Nanobody variants against protein-L-isoaspartate O-methyltransferase

The target is a bacterial protein-L-isoaspartate O-methyltransferase.

Target sequence: MTELLTLTPESRVLEIGTGSGYQTAILAHLVHHVCSVERIKSLQWQARRRLKQLDLHNVSTRHGDGWQGWQARAPFDAIIVTAAPPEIPTALLAQLDDEGVLVLPVGEEHQFLKRIRRRGNEFIIDTVEAVRFVPLVKGGAGLRPGLFQVFFA

Starting nanobody, numbered sequentially along the chain: EVQLVESGGGVVQPGGSLRLSCAASGFTFSKYSMEWVRQAPGKGPEWVSSINAKGTRTLYADSVKGRFTISRDNSKNTLYLQMNSLRPEDTALYYCARGSGGDGIRISNSPDYSSQGTLVTVSS

Co-folded model of the target and the binder:
């Protein structure tokens, strides 16, 4: 997923789904700044603590609704989403800077990894491969999904 | 009931242009994103392009970028696809489909539609 984003040391990245903070830490070593949103408050707190222990100063974490992105820090050069919405969230498209890249799984029963490039008001979409991610739940309130396997077909 | 009627297909030489139309009725057209999907002979459906309800954001498959333009006229309940620089691989039956009425944009991998579509044949 990360290799699809065309990252540079100057990139400003939005990550939807902080999780453990592992991917967040990798991004922080590659780019100018990482903004990361986690729907589950306990996970966001644990990840924030881990990132502080790693002495990473270019990371901001937030407990919030992933469907809404992070408007106050927008726009972003790259957006990566680690959970699957059934449709492309319009807020994430709006928060992508011109020439920016959004990588996300899209779908419910049948999910595909999409790479989306912004060109002004146009978005160019490449379908990369079949995948299976946990659902991207709106509002952040809800039961945590059970164990899910992430795979590439 | 929801009705979508496609038109504007035909036979054209490579490099030519066609404009497809989709007349919509039976729902509040201006509240929904819309999409074009095509199906080449012997192949499964392929998403081509989507447009949000307001018509301010457009999405294109990489295969048609720079050649196809999606648009809509909400006053006429009509969706359009301008197809330029047509290639033989664009030969397909083209369908329009109603997308999302919410805060997402649908990109269907297996769109649910029952219309006849409009046939585009690109052949010398």
């Amino acid at each position: 997923m990360t290799e699809l984003l065309t990252l540079t040391p100057e990139s400003r990245v939005l990550e939807i789904g902080t999780g453990s903070g592992y991917q967040t830490a990798i991004l922080a070593h590659l780019v100018h700044h990482v903004c990361s949103v986690e729907r589950i408050k306990s996970l966001q707190w644990q990840a924030r603590r881990r990132l502080k222990q790693l002495d990473l100063h270019n990371v901001s974490t937030r407990h919030g609704d992933g469907w809404q992105g992070w408007q106050a820090r927008a726009p972003f050069d790259a957006i990566i989403v680690t959970a699957a919405p059934p449709e492309i969230p319009t807020a994430l498209l709006a928060q992508l800077d011109d020439e920016g890249v959004l990588v996300l799984p899209v779908g419910e029963e049948h999910q595909f990894l999409k790479r989306i490039r912004r060109r002004g008001n146009e978005f160019i979409i490449d379908t990369v491969e079949a995948v299976r991610f946990v659902p991207l739940v709106k509002g952040g309130a809800g039961l945590r999904p059970g164990l899910f396997q992430v795979f590439f077909a | 009931e929801v009705q979508l009627v496609e038109s504007g297909g035909g036979v054209v030489q490579p490099g030519g242009s066609l404009r497809l139309s989709c007349a919509a009725s039976g729902f509040t057209f201006s509240k929904y994103s819309m999409e074009w999907v095509r199906q080449a002979p012997g192949k499964g459906p392929e998403w081509v392009s989507s447009i949000n309800a307001k018509g301010t954001r457009t999405l294109y498959a990489d295969s048609v970028k720079g050649r196809f333009t999606i648009s809509r006229d909400n006053s006429k309940n009509t969706l359009y696809l301008q197809m330029n620089s047509l290639r033989p691989e664009d030969t397909a039956l083209y369908y329009c489909a109603r997308g999302s009425g919410g805060d997402g944009i649908r990109i269907s991998n297996s769109p649910d539609y029952s219309s006849q579509g409009t046939l585009v044949t690109v052949s010398s």

Every structure and binding outcome here comes from prediction, and none has been measured.

The first step pairs R57H with G104P. In the binder's CDR2, R57 rests against target A94 and F123, while G104, in its long third loop, grazes target W67, E87, I88 and T90. Predicted binding is much weaker, so the start remains the working design. No reliable pose emerges; proline may forbid a backbone shape that glycine allows.

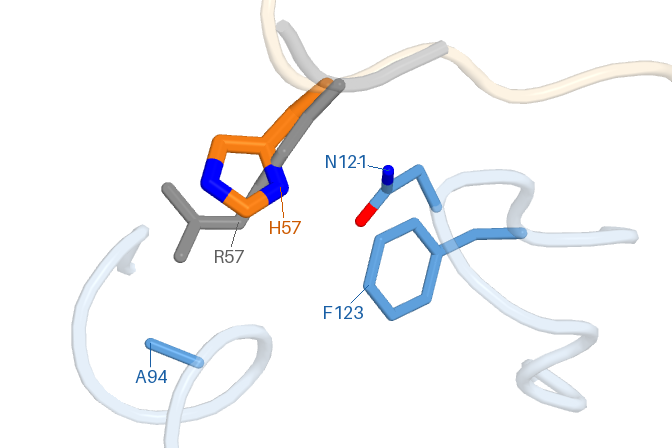
R57H overlaid on the earlier pose, with the old side chain gray, the new one orange and target A94, N121 and F123 blue. Throughout, dashed lines are the polar contacts of just the one model drawn; the text follows the consensus of the predictions, so the two can differ.

Next come T58Y and R106S. The binder's T58 forms backbone hydrogen bonds with target N121 and F123, and its R106 makes a salt bridge with target E87. The pair is predicted to weaken binding greatly and is dropped. The complex is uncertain, but lost charge pairing or tyrosine's bulk could be responsible.

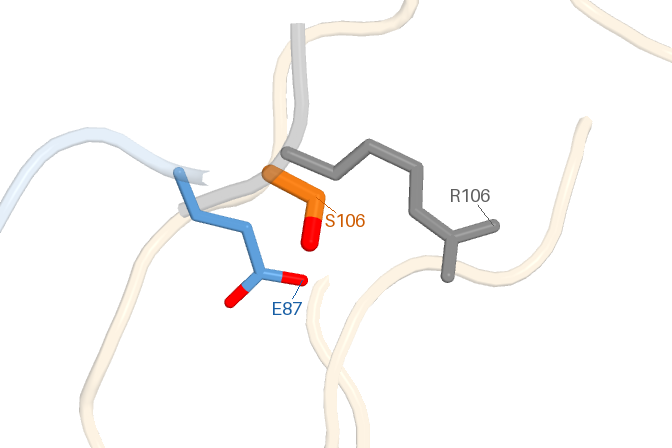
R106S overlaid on the earlier pose, beside target E87.

The third step combines T58N, L59H and S100F. Beside the backbone bonds of T58, binder L59 lies on target F123 and I125, while binder S100 hydrogen-bonds to target E87. The predicted effect is strongly negative, and no dependable pose results. Polar histidine may suit the hydrophobic patch poorly, and phenylalanine lacks serine's hydroxyl.

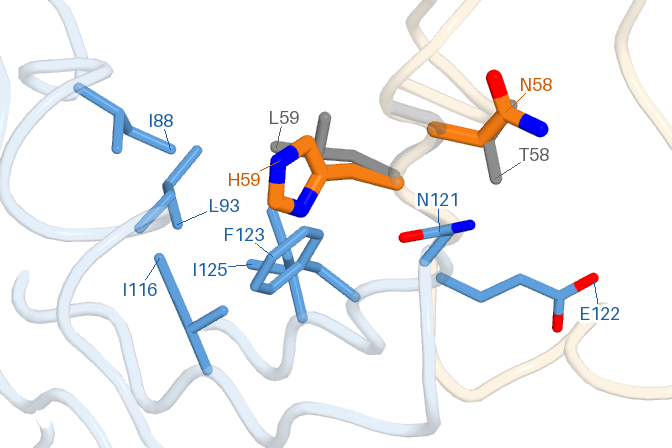
L59H and T58N overlaid on the earlier pose, near target N121, F123 and I125.

G104I and N109D replace the binder's lightly touching glycine and an asparagine with no steady target contact. Together they are expected to reduce affinity sharply. Without a trustworthy pose, crowding by the branched isoleucine is only a plausible explanation.

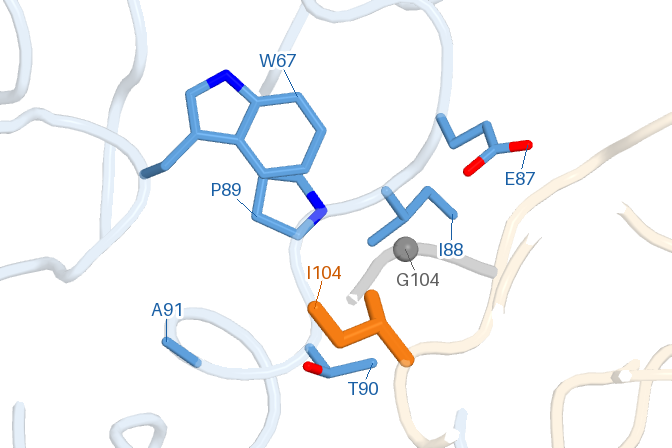
G104I overlaid on the earlier pose, among target W67, E87, I88 and T90.

With R57G and T58K, the binder gives up the arginine lying on target A94 and F123 and changes the residue bonded to the backbone of target N121 and F123. This step is predicted to boost binding greatly, and the variant becomes the working design. K58 keeps the backbone bonds, G57 only brushes target N121, and binder I107 gains contact with target K114. Removing arginine may let the backbones settle together, although neither substitution is tested alone.

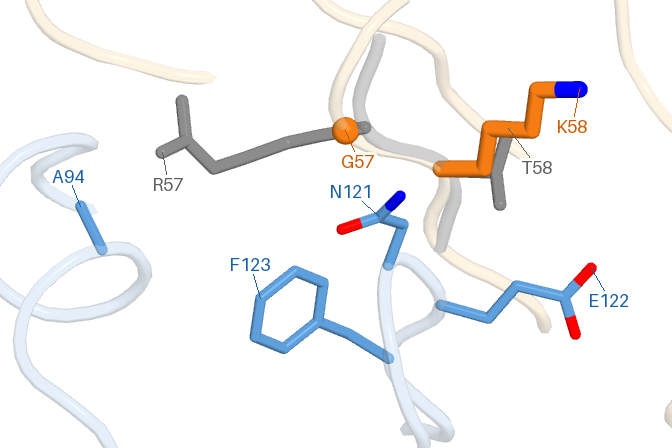
T58K and R57G beside target A94, N121, E122 and F123.

The sixth step makes K58R and I105V. Binder K58 pairs with the target backbone, while I105 bonds to the backbone of target I88 and leans on T90. Predicted binding is weaker, so neither is kept. The backbone bonds survive and R58 adds contact with target E122, but V105 no longer reaches T90. That lost packing may outweigh the gain.

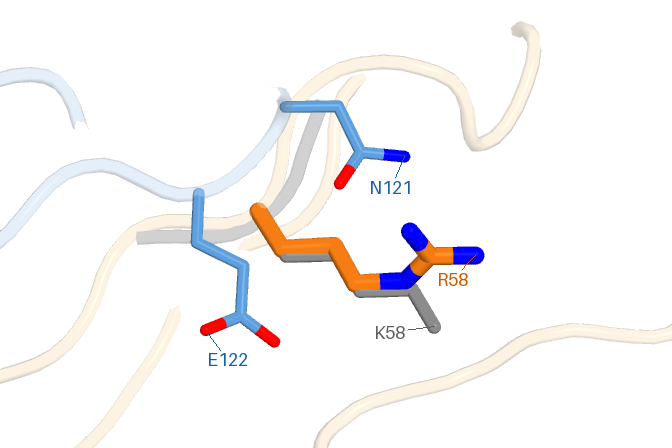
K58R beside target N121 and E122.

L59I, S100Y and R106Y follow. In the working design, L59 contacts target L93, F123 and I125, S100 bonds to target E87, and R106 now only skims that glutamate. The trio is predicted to diminish binding severely. Its placement is uncertain; two aromatic rings may be too bulky near E87.

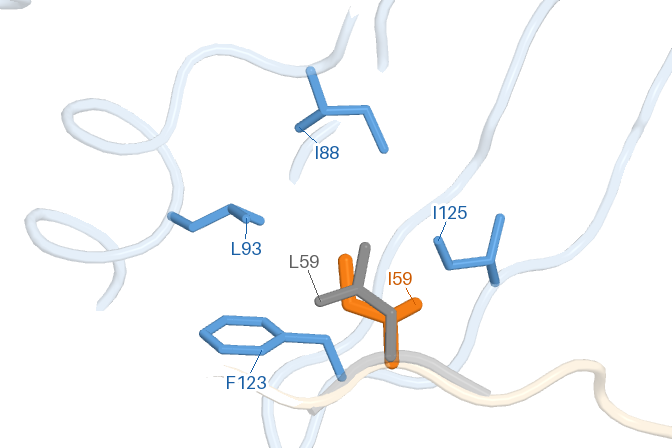
L59I overlaid on the earlier pose, near target I88, L93, F123 and I125.

T56S and S100P alter a CDR2 threonine that grazes target N121 and the serine bonded to target E87. Predicted binding falls far below that of the working design, with no convincing pose. Proline cannot donate serine's hydrogen bond and may also distort the loop.

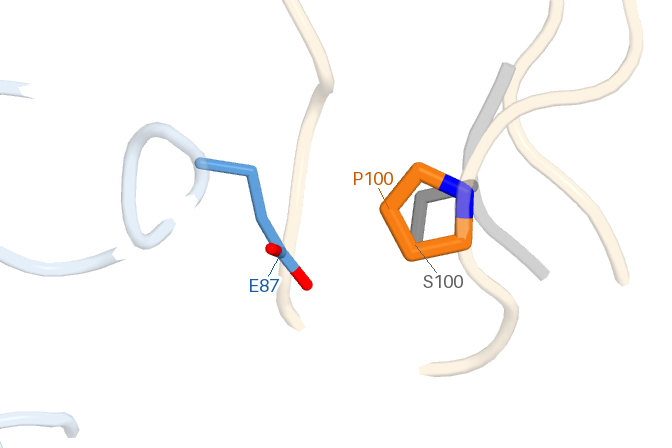
S100P beside target E87.

In the ninth step, G57N and G104L add side chains to two binder glycines, one close to target N121 and the other to target W67 and E87 through T90. The predicted effect is heavily negative. No clear pose explains it, though leucine may not fit where the two loops approach each other.

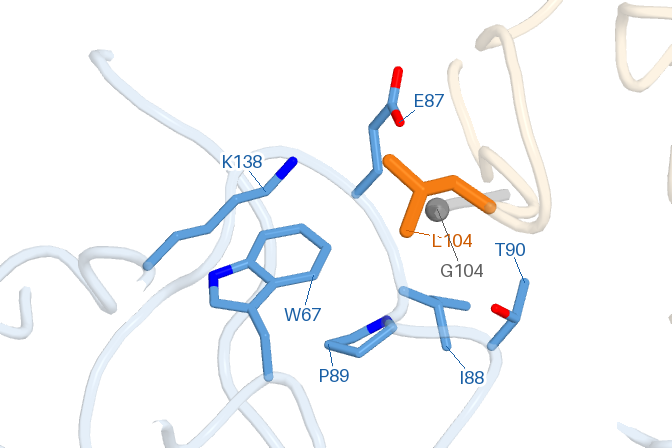
G104L overlaid on the earlier pose, among target W67, E87, P89 and T90.

I105T and I107Q change the binder isoleucine resting on target T90 and the one against target I88, K114 and I125. They are expected to reduce affinity greatly, and the variant has no settled pose. Polar replacements probably serve this largely nonpolar surface poorly.

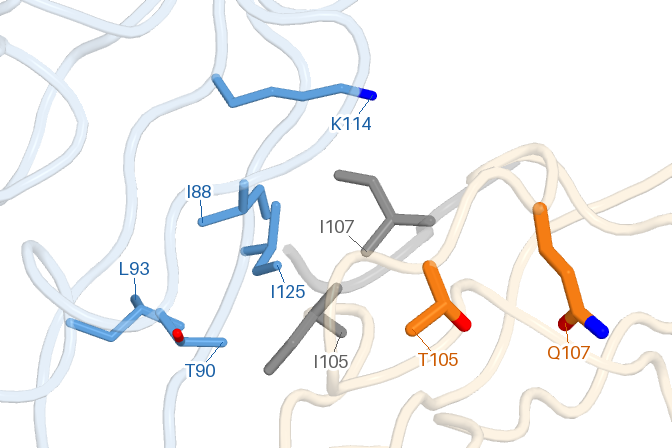
I105T and I107Q overlaid on the earlier pose, near target I88, T90, K114 and I125.

G104R with R106G swaps the binder's glycine and arginine, both in slight contact with target E87. The exchange is predicted to weaken binding substantially. The binder adopts a different pose, where R104 forms a salt bridge with target E122 but lies against the like-charged R119, and G106 grazes target N121 and E122. Arginine at 104 may be too large for the original arrangement.

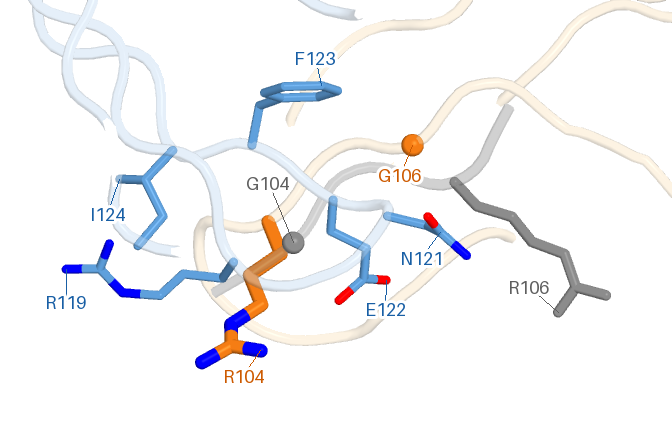
G104R and R106G near target R119, N121 and E122, with the old binder overlaid on the variant's pose.

The twelfth step joins G104T to I105V, at neighbouring binder positions facing target I88 and T90. Predicted binding is far weaker. The pose shifts here too, with T104 hydrogen-bonding to target E122 and V105 bonding to the backbone of target F123 while touching I125. Since V105 preserves the pose in the sixth step, threonine is the likelier cause.

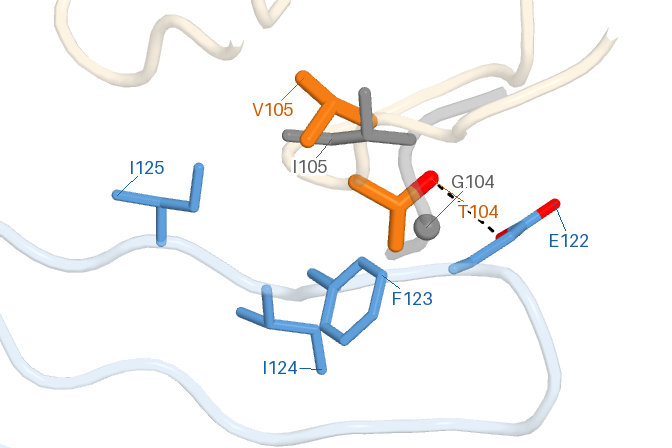
I105V and G104T near target E122, F123 and I125, with the old binder overlaid on the variant's pose.

S100R, I105F and I107L replace the binder's hydrogen-bond partner for target E87 and the isoleucines covering target T90, I88, K114 and I125. A large loss of affinity is expected, and no pose is secure. Arginine could in principle pair with glutamate, so size and shape may matter more here than charge.

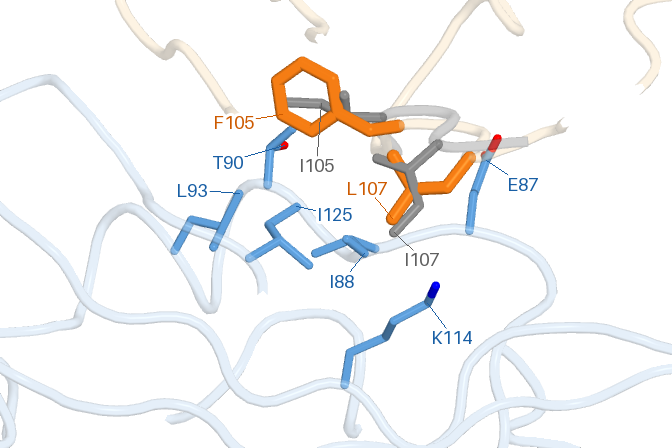
I105F and I107L among target I88, T90, K114 and I125.

The next substitutions are L59Y, S100F and D103G. Binder L59 sits on target L93, F123 and I125, and S100 bonds to target E87. Binder D103 touches target W67, hydrogen-bonds with T90 and forms a salt bridge with K138. The set is predicted to diminish binding greatly. The geometry is unresolved, but removing two polar anchors while enlarging position 59 offers several possible causes.

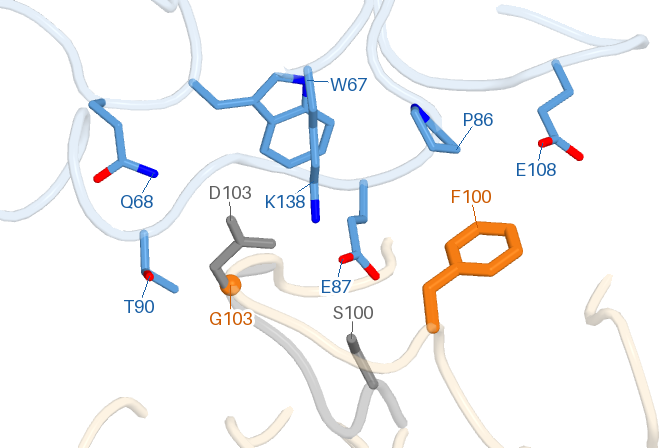
D103G and S100F near target W67, E87, T90 and K138.

K54E, D103G and R106Q affect a CDR2 lysine without steady contact, the aspartate paired with target K138, and the arginine skimming target E87. The predicted effect is strongly negative, leaving no reliable pose. Loss of the aspartate's salt bridge is a reasonable suspect, though it is never isolated.

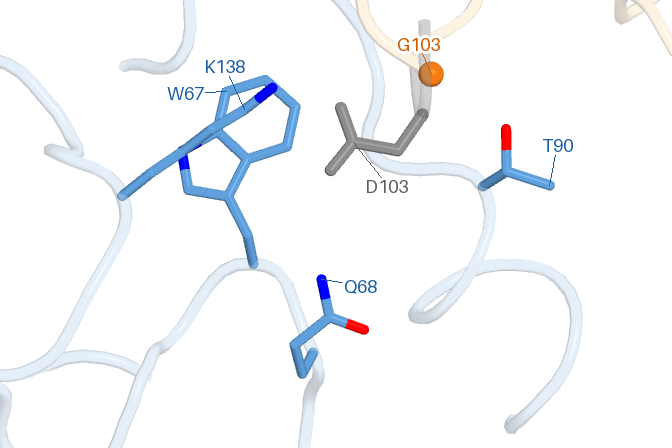
D103G among target W67, Q68, T90 and K138.

The sixteenth step brings R106K and I107V, where the binder lightly meets target E87 and presses on target I88, K114 and I125. Predicted binding is essentially unchanged, and the working design stays. K106 lies against E87, while V107 retains only I88. The gain and loss may offset each other, or both may be minor.

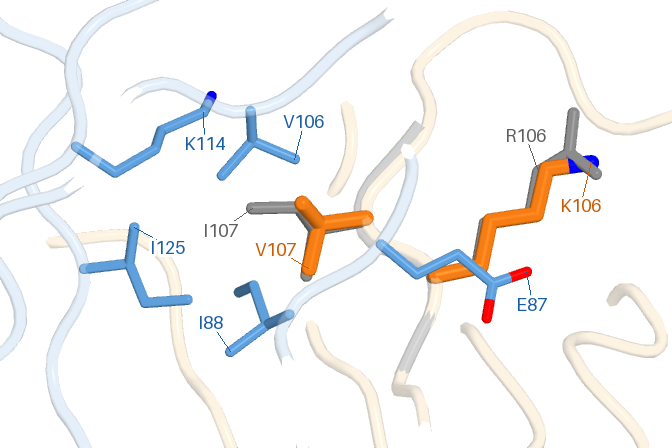
I107V and R106K near target E87, I88, K114 and I125.

G57L and L59V change the CDR2 glycine grazing target N121 and the leucine on target L93, F123 and I125. They are expected to enhance affinity, and both enter the working design. L57 reaches target T90 and F123, while V59 keeps F123 and I125 but releases L93. Added nonpolar contact at 57 plausibly outweighs the trimming at 59.

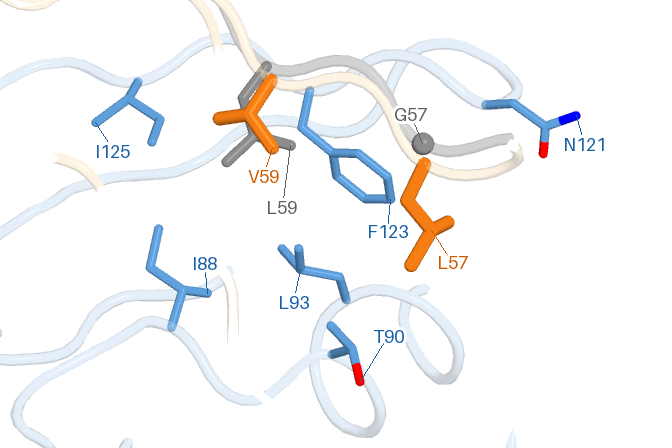
L59V and G57L beside target T90, L93, F123 and I125.

N52L, K54D and L57Y all lie in CDR2, where N52 and K54 have no steady contact and L57 touches target T90 and F123. The combination is predicted to strengthen binding and is carried forward. L52 now meets T90, Y57 spreads across target L93, A94, N121 and F123, and D54 remains unengaged. Binder D103 loses a hydrogen bond to target Q68, and binder I105 loses its packing against T90. The broader coverage by L52 and Y57 probably compensates.

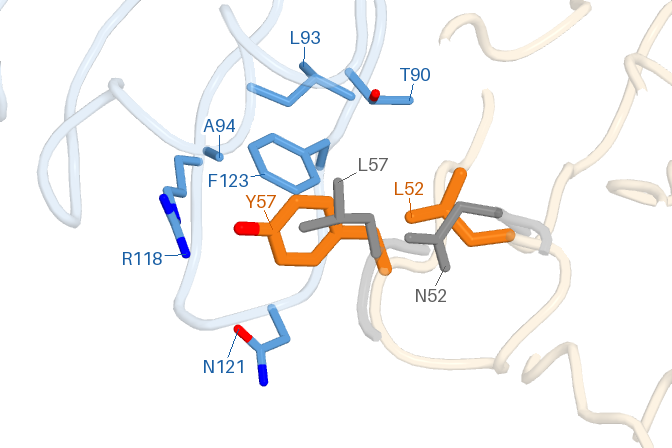
L57Y and N52L near target T90, L93, A94, N121 and F123.

This variant is the best overall, with far stronger predicted binding than the start. It carries N52L, K54D, R57Y, T58K and L59V.

Final sequence: EVQLVESGGGVVQPGGSLRLSCAASGFTFSKYSMEWVRQAPGKGPEWVSSILADGTYKVYADSVKGRFTISRDNSKNTLYLQMNSLRPEDTALYYCARGSGGDGIRISNSPDYSSQGTLVTVSS

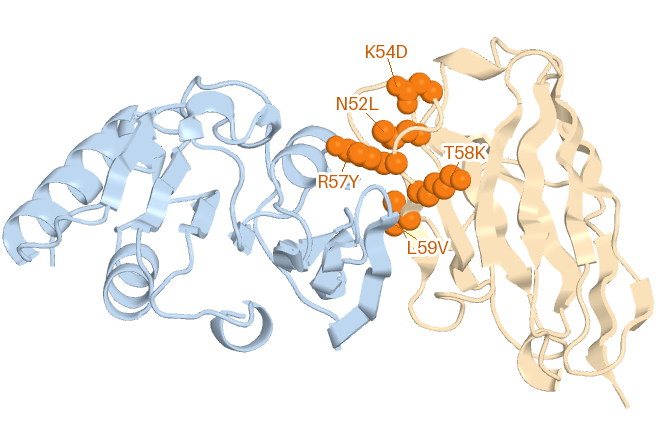
The whole final complex, with the target pale blue, the binder pale orange and side chains that differ from the start as orange spheres.

The predictions favor a binder that pairs its backbone with two target segments: binder K58, Y60 and D62 along target N121, F123 and I125, and binder D103 and I105 along target T90 and I88. Hydrophobic packing surrounds these bonds. On the binder, the favored set is leucine at 52, tyrosine at 57, a compact aliphatic residue at 59, isoleucine at 105, and isoleucine or perhaps valine at 107, with W47 against target I125. The best design also keeps three polar links, from binder D62, S100 and D103 to target R117, E87 and K138 respectively.

The predictions disfavor replacing binder G104, putting bulky residues or proline at 100, removing the aspartate at 103, and placing polar side chains at 59, 105 or 107. Because every step changes several residues, each of these preferences is an inference from combinations.